# Side-chain swaps in a helical minibinder against a DUF3368 protein

A single tyrosine sits in the site examined here, on a helix of a bacterial DUF3368 domain-containing protein, with aliphatic and charged residues around it. An 80-residue minibinder was varied against this surface. All structures and binding effects were computed, and none was measured.

Target sequence: MTTRVVVTDACVLINLIHVGRLPILDDLPGYEFVIPDHVYEEVADPSQRRALDEALGHGKLKKEPLVDLGAIELYASLRATLGSGEAACLAMAVTAGWMIASDERRLFRRQVVARLGQDRLMTTVRLYVLAIEAGLLSVEQADQDKDELERRRFRTGVASFRDLVKGRGWARIERPDPDRAHLRKRPASAQGVVQAKRA

Starting binder: SSASRRRALRSLRRLQRLLVQNPGGDRAVQREMDELLRELVKLMRRIREEGPDEDTEAELRRLERRLRRMMREQRRRRRR

The predicted pose of the binder on its target:
């Protein structure tokens, strides 16, 4: 069995904190989650920091320094266009061959896809689908979390996780358009930008 | 020499700690730290590829002095 390592950005963490779901990062089988020191420092709100520290104390979610010289070199280059947490996540993931969890969409998303490929990008929506399939929470619990995140301005573009887990998403509604054009605008890729303060 | 390279590495790690500890700081301070980081990385590449010389040693000393000033300023702000 091969464990996939996922470098997690601050927006994903903060969203999980808002809905009390940091334990997903401990419990999701086949995955290990890490955060760069830079991301840890971006979670500055005292109550959010306490929640993050508690999760780190469980020992599954890990805080990692950026110490590889190649990663530091890439980080320095990326800082010309990316924020500190974004640059650290991407530098770490590229040099280690890891995945990234992020809901950012514009420049950062393009950089992630260009360097790592789409299949190494995990959104919050994808994280929830994996968690439901692993039995960590129900569709109903995930939908409640979705509604709470949407009240906090994180837009998922999903009416219910039921459509993603059982029906392979809402593309099935109209009976198979092979090009799937109506799903290209799924807001899952837009949600993190609104929540991230855009730093 | 390997001594020059070890000094540059030590400075780079100190700067990384400073960068991490200043997440909501002044944007001008962040830019200065990012500039110093780029200069140190460039200097380390030069030392690795061409070996140290008088010019790289002078530049390393300049960057070390600049880093020490930043560290002193950071400590003053945090103690307030």
């Amino acid at each position: 069995m091969t464990t996939r390592v996922v470098v997690t950005d601050a927006c994903v963490l903060i969203n999980l904190i808002h809905v009390g779901r940091l334990p997903i990062l401990d419990d999701l089988p086949g995955y290990e989650f890490v955060i760069p020191d830079h991301v840890y420092e971006e979670v500055a709100d005292p109550s959010q920091r306490r929640a993050l520290d508690e999760a780190l104390g469980h020992g599954k979610l890990k805080k990692e320094p950026l110490v590889d010289l190649g990663a530091i070199e890439l980080y320095a280059s990326l800082r010309a266009t990316l924020g500190s947490g974004e640059a650290a996540c991407l530098a770490m993931a590229v040099t280690a061959g890891w995945m990234i969890a992020s809901d950012e969409r514009r420049l950062f998303r393009r950089q992630v896809v260009a360097r790592l490929g789409q299949d190494r990008l995990m959104t919050t929506v994808r994280l929830y689908v994996l968690a439901i399939e692993a039995g960590l929470l129900s569709v109903e619990q995930a939908d409640q979390d979705k509604d709470e995140l949407e009240r906090r301005r994180f837009r998922t573009g999903v009416a219910s996780f039921r459509d993603l887990v059982k029906g392979r998403g809402w593309a099935r509604i109209e009976r198979p358009d092979p090009d799937r054009a109506h799903l290209r605008k799924r807001p899952a890729s837009a949600q993190g930008v609104v929540q991230a303060k855009r730093a | 020499s390997s001594a020059s390279r070890r000094r540059a590495l030590r400075s780079l790690r100190r700067l990384q700690r400073l960068l991490v500890q200043n997440p909501g700081g002044d944007r001008a301070v962040q830019r200065e730290m990012d500039e110093l980081l780029r200069e140190l990385v460039k200097l380390m590449r030069r030392i690795r590829e061409e070996g140290p010389d008088e010019d790289t040693e002078a530049e390393l000393r300049r960057l070390e002095r600049r880093l020490r000033r930043m560290m002193r300023e950071q400590r003053r702000r945090r103690r307030r």

At the start, binder helix 1 placed L12 and Q16 against target I72, and V20 against target D37, H38 and E41. Binder P23, in the following loop, also touched target E41. On binder helix 2, L37 rested on that tyrosine, target Y75, and on A76, while V41 met target E73 and M44 met target L69. Binder D34 and R48 formed salt bridges with target R79 and E73, respectively. Each variant was made from, and compared with, the best design so far.

## The helical face around target I72 and Y75

Variant Q16→V had higher predicted affinity than the starting design and was carried forward. Both side chains lay against target I72 from helix 1, and the nonpolar valine may have been the more suitable partner. The binder also shifted: its R13 and R17 reached target L69, and R17 hydrogen-bonded to the target V67 backbone. Binder L12 left target I72, and V20 stopped packing against target D37 and H38.

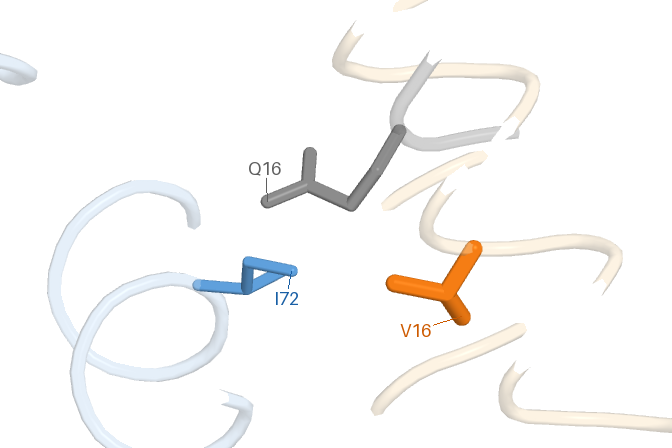
Q16→V beside target I72, with the old binder laid onto the new pose and, as in all close-ups, the old side chain gray, the new one orange and target residues blue. In every panel, a dashed line is a polar contact in that particular model; a bond that most other predictions lack is treated as absent in the text.

Binding-wise, the L37→H + R48→N variant was predicted to be severely impaired. It could not be placed reliably on the target. The swaps put a polar ring where helix 2 had covered target Y75 and A76, and removed the charge that had paired with target E73. Either change could have been responsible.

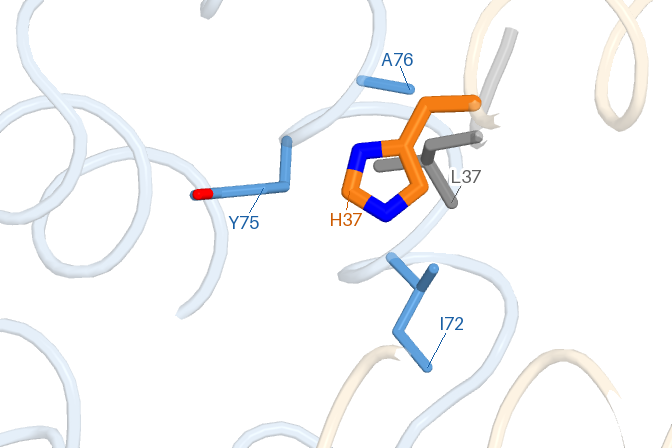
L37→H near target I72, Y75 and A76, with the variant laid onto the earlier design's pose.

For V20→W + V41→I, the predicted binding outlook was positive, and both swaps were kept. On helix 1, V20 had touched target I72 and made a backbone hydrogen bond with target H38. The much larger tryptophan spanned target D37, H38, L66 and Y75 and hydrogen-bonded to the L66 backbone. On helix 2, I41 retained the contact with target E73 and added I72. The pose moved, bringing binder R17 against target P65 and V67. Fuller nonpolar packing was a plausible cause, although neither swap was tested alone.

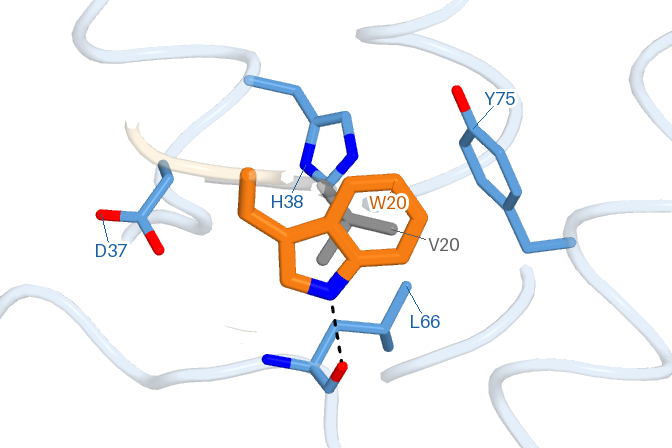
V20→W among target D37, H38, L66 and Y75, with the old binder laid onto the new pose.

Once R13→E + L37→F was in the sequence, predicted affinity was much lower. Binder position 13 still touched target V67, and F37 added target I72 to the leucine's contacts with Y75 and A76. However, binder D34 lost its salt bridge with target R79, and I41 moved from target E73 to A76. The ring may have displaced helix 2, or the new negative charge may have suited this acid-rich site poorly.

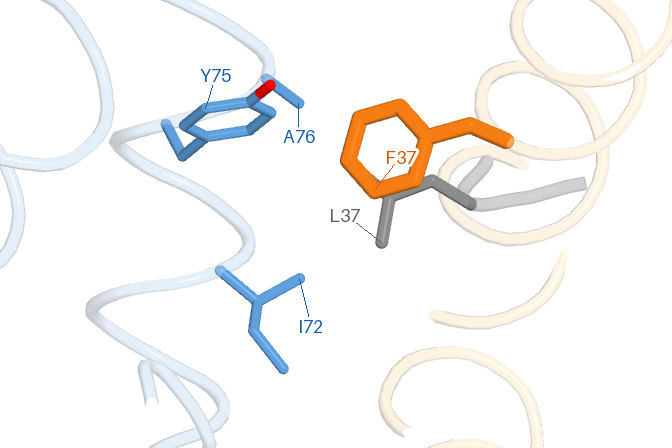
L37→F against target I72, Y75 and A76.

## The target's P65–L69 stretch and the rim of the site

Variant R17→K + Q30→H had far lower predicted affinity than the best design so far, and no dependable pose emerged. R17, on helix 1, had lain along target P65 and V67, whereas Q30, on helix 2, had only grazed target R79. Lysine preserved the charge but lacked arginine's reach and flat guanidinium group. That difference may have mattered, but the histidine could not be excluded as the cause.

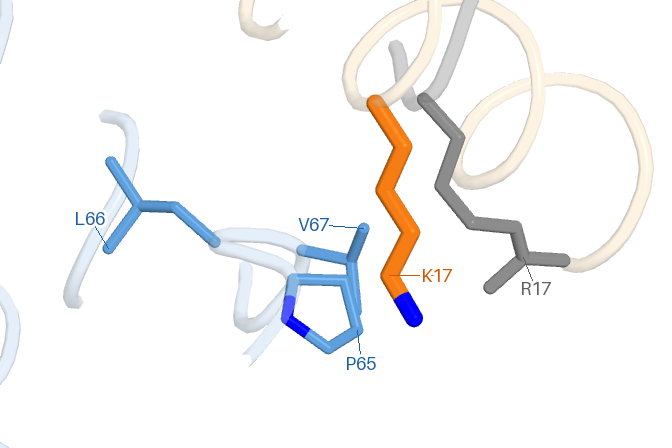
R17→K near target P65, L66 and V67, with the variant laid onto the earlier design's pose.

In binding terms, the L9→E variant was predicted to be strongly impaired. The leucine, early in helix 1, had made no consistent contact with the target. The glutamate lay against target L69, and binder I41 lost its contact with target I72. A carboxylate beside a nonpolar side chain may have been unfavorable in this pose.

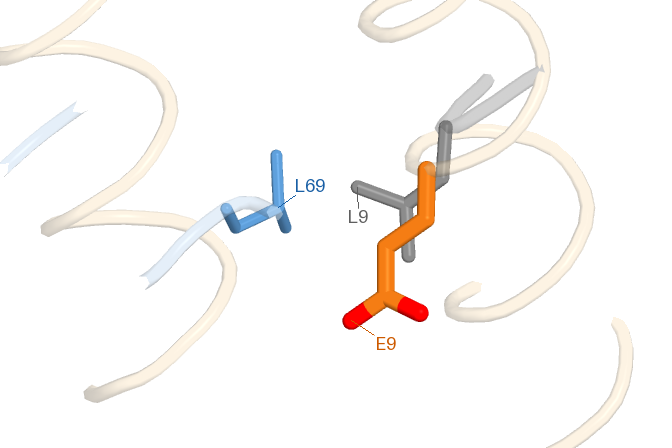
L9→E beside target L69.

## The patch at target H38 and L66, and the supporting helices

The computed binding outlook for W20→F + P23→M was strongly positive, and this variant became the best design so far. Phenylalanine gave up the tryptophan's hydrogen bond and its contact with target D37, but kept target H38, L66 and Y75 and gained I72. In the binder loop, M23 reached target H38 and S84, whereas proline had touched target E41. Binder R17 left target V67 to form a salt bridge with D37, which binder Q21 also contacted. The smaller ring may have opened room around that aspartate, although the methionine's share of the gain was unresolved.

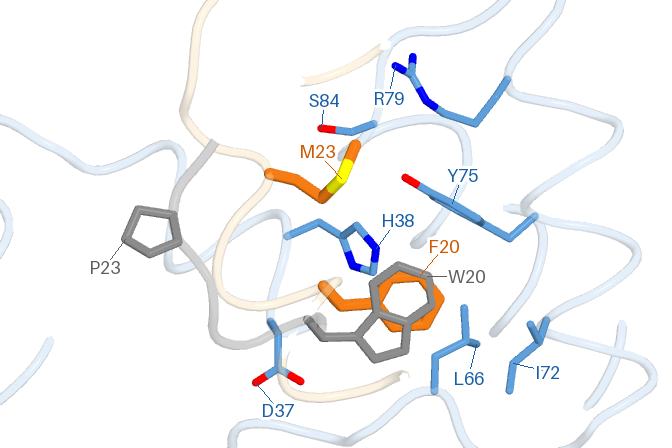
W20→F + P23→M with target D37, H38, L66, I72, Y75, R79 and S84.

With F20→A + M70→L in the sequence, modelled affinity fell sharply. Alanine still touched target L66 and I72 and made a backbone hydrogen bond with H38, but no longer packed against H38 or Y75. The binder shifted, and its R17 abandoned target D37 and P65 for V67. Position 70, on helix 3, stayed clear of the target, so the missing ring was the likelier cause.

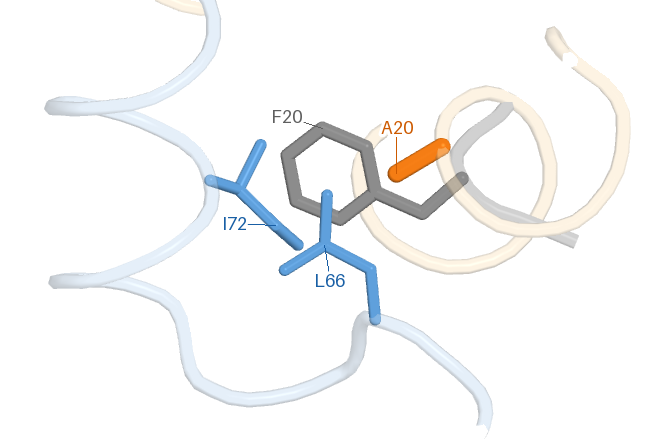
F20→A near target L66 and I72, with the old binder laid onto the new pose.

Variant L9→E + L12→I had lower predicted affinity than the best design so far. Neither helix 1 position contacted the target consistently before or after, and the only change was that binder L37 gained target A76. The contacts did not explain the decline.

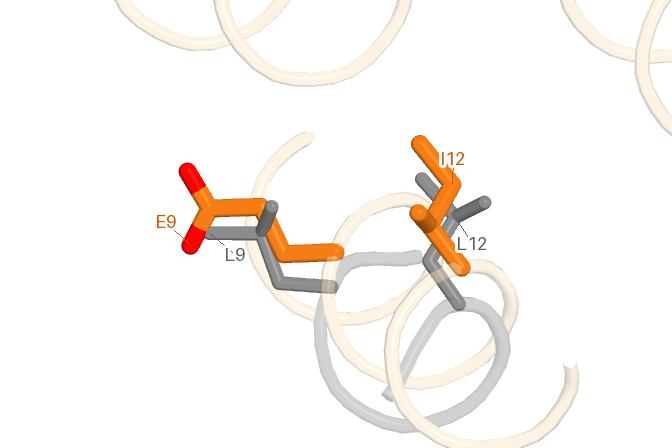
L9→E + L12→I, with no target residue close enough to be drawn.

As for binding, the D34→G + I41→L variant was predicted to be greatly weakened. Glycine eliminated the salt bridge with target R79 and, being a poor helix former, may have loosened helix 2. L41 touched target I72 and E73 as isoleucine had, while binder M23 lost target S84. The glycine offered the readier explanation, but its effect was not isolated.

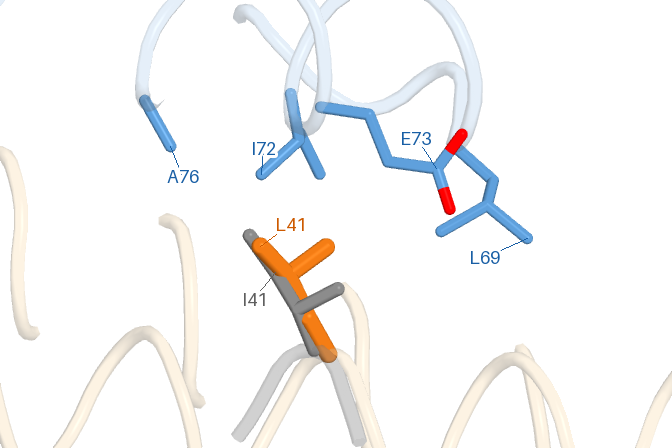
I41→L among target L69, I72, E73 and A76.

For L12→I + F20→A, the predicted binding outlook was strongly negative. Binder position 12 remained out of contact, and A20 kept only target I72 from the ring's former partners. The pose moved, binder M23 came to rest on target Y75, and binder R17 again lost target D37 and P65. This repeated pattern suggested that the ring helped position helix 1.

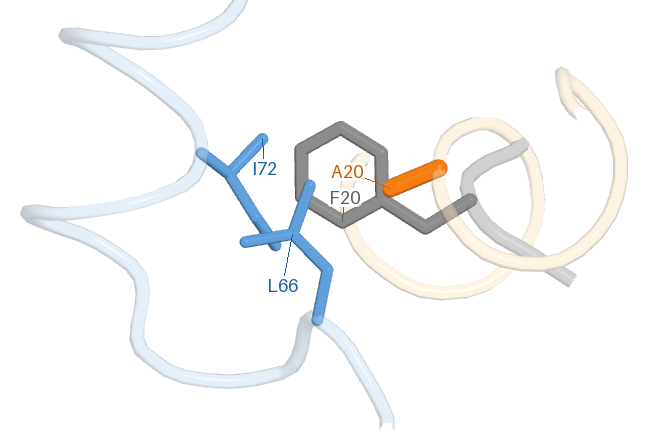
F20→A near target L66 and I72, with the old binder laid onto the new pose.

## The binder's periphery

Once R78→A was in the sequence, predicted affinity was essentially unchanged, and the swap was not kept. Neither side chain engaged the target from this position near the end of helix 3. Binder M23 lost target S84, which suggested that this contact contributed little.

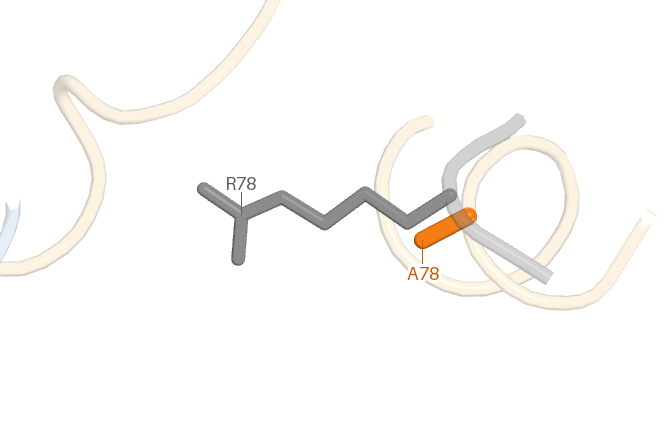
R78→A, with no target residue near enough to be drawn.

Variant L9→E, made this time in the design carrying F20 and M23, had predicted affinity similar to that of the best design so far and was not retained. The glutamate did not settle against target L69 as it had in the W20 design, so its cost apparently depended on the background. The result also pointed to L12→I, alone or in combination, as the source of the decline with L9→E + L12→I.

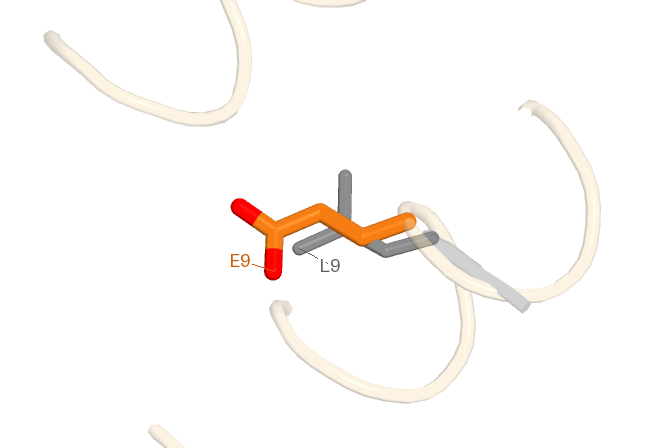
L9→E, with no target residue within drawing range.

## Target L69, E73 and the aromatic patch

Binding-wise, the M44→Y + R48→N variant was predicted to be about the same, and it was set aside. On helix 2, tyrosine kept the methionine's contact with target L69, added I72 and hydrogen-bonded to the target V67 backbone. R48, which by then lay against target L69 instead of pairing with E73, gave way to an asparagine that scarcely reached it. Gains and losses may have cancelled, or both may have been small.

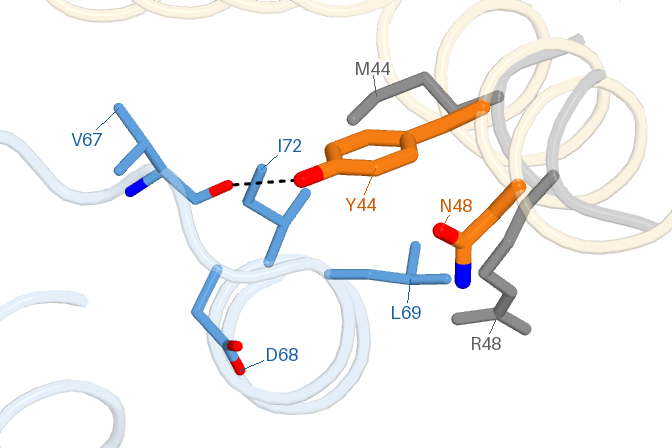
M44→Y + R48→N with target V67, D68, L69 and I72.

The modelled binding outlook for R13→I + F20→A was very poor, and the variant had no reliable placement. On helix 1, it lacked both the arginine that had lain on target V67 and the ring that had covered target H38, L66, I72 and Y75. The role of the isoleucine could not be separated from that of the alanine.

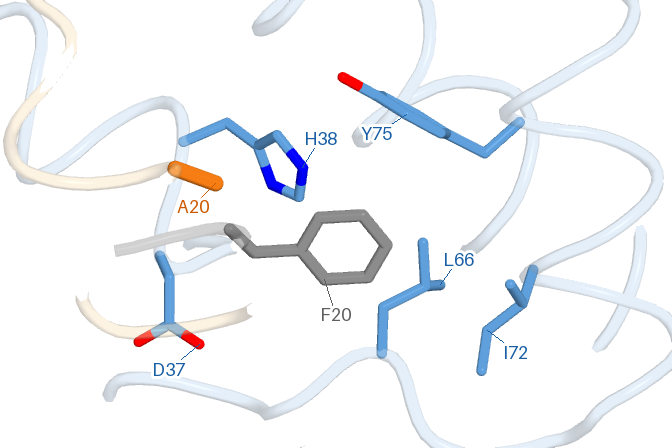
F20→A near target D37, H38, L66, I72 and Y75, with the variant laid onto the earlier design's pose.

After F20→Y + I41→T entered the sequence, predicted affinity was far lower, and the pose was uncertain. Both swaps introduced a hydroxyl where a nonpolar binder side chain had met target I72. Burying either group without a hydrogen-bond partner could have been costly, so tyrosine alone could not be blamed.

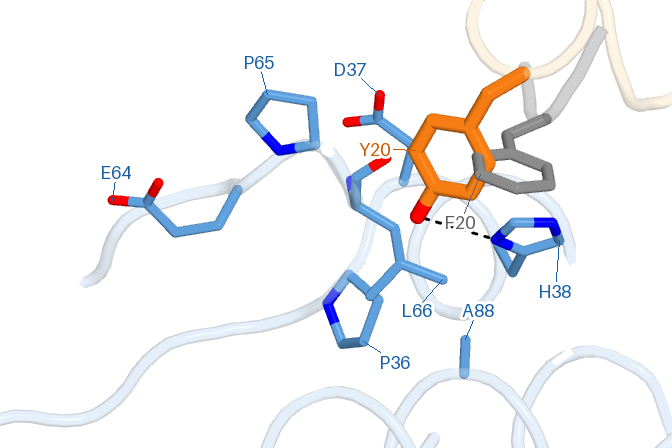
F20→Y with target P36, D37, H38, E64, P65, L66 and A88.

Variant M44→Q + R45→K showed lower computed affinity than the best design so far. Both helix 2 positions kept their partners: Q44 touched target L69, and K45 preserved the arginine's salt bridge with target E73. Glutamine may have matched the leucine less well than methionine, but the contacts did not identify a cause.

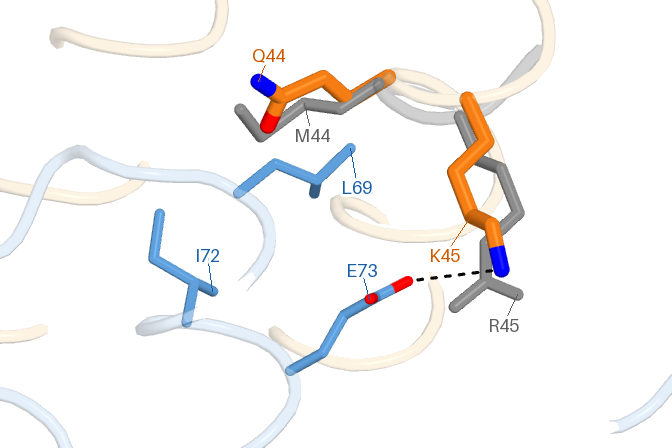
M44→Q + R45→K with target L69, I72 and E73.

For binding, the F20→A variant was predicted to be severely impaired, with no trustworthy pose. This single swap showed that removing the ring from target H38, L66, I72 and Y75 was sufficient for a large predicted loss. It could therefore account for the earlier paired variants containing A20.

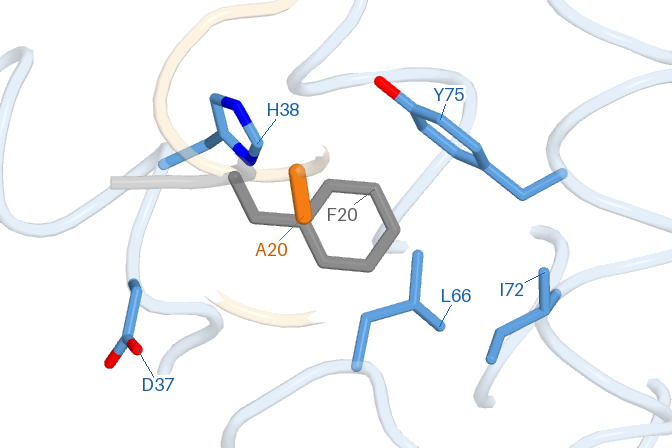
F20→A alone near target D37, H38, L66, I72 and Y75, with the variant laid onto the earlier design's pose.

## The interface as a whole

The best design overall differed from the start by Q16→V + V20→F + P23→M + V41→I. Its predicted binding was far better than that of the starting design, and its interface was modelled with confidence.

Final binder: SSASRRRALRSLRRLVRLLFQNMGGDRAVQREMDELLRELIKLMRRIREEGPDEDTEAELRRLERRLRRMMREQRRRRRR

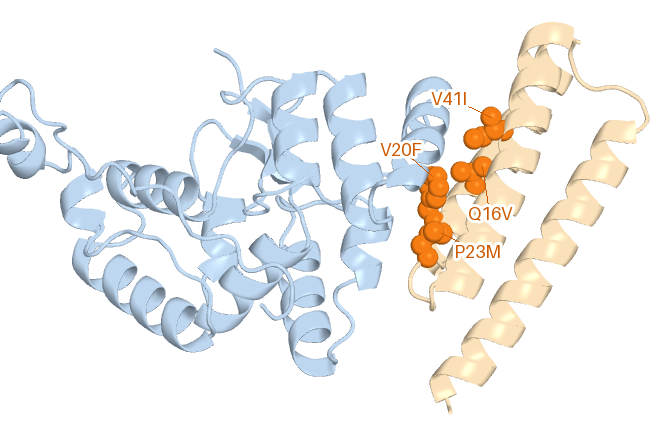
The whole final complex, with the target pale blue, the binder pale orange and the side chains that differ from the start as orange spheres.

The predictions most clearly favored an aromatic side chain at binder position 20, against target H38, L66, I72 and Y75, with the best result coming from phenylalanine introduced alongside M23. Valine was preferred to glutamine at binder position 16, beside target I72. Nonpolar residues on helix 2 completed the interface: L37 on target Y75, I41 on target I72 and E73, and M44 on target L69, where tyrosine was tolerated together with N48. Around this core, the favored design paired binder R17, D34 and R45 with target D37, R79 and E73, respectively, although none of these salt bridges was tested alone.

The predictions argued most firmly against alanine at binder position 20, and against glutamate at position 9 when it met target L69. More tentatively, because the swaps came in pairs, they disfavored rings at binder position 37, glycine at 34, isoleucine at 12, replacement of R13 or R17, and the polar substitutions Y20, T41 and Q44.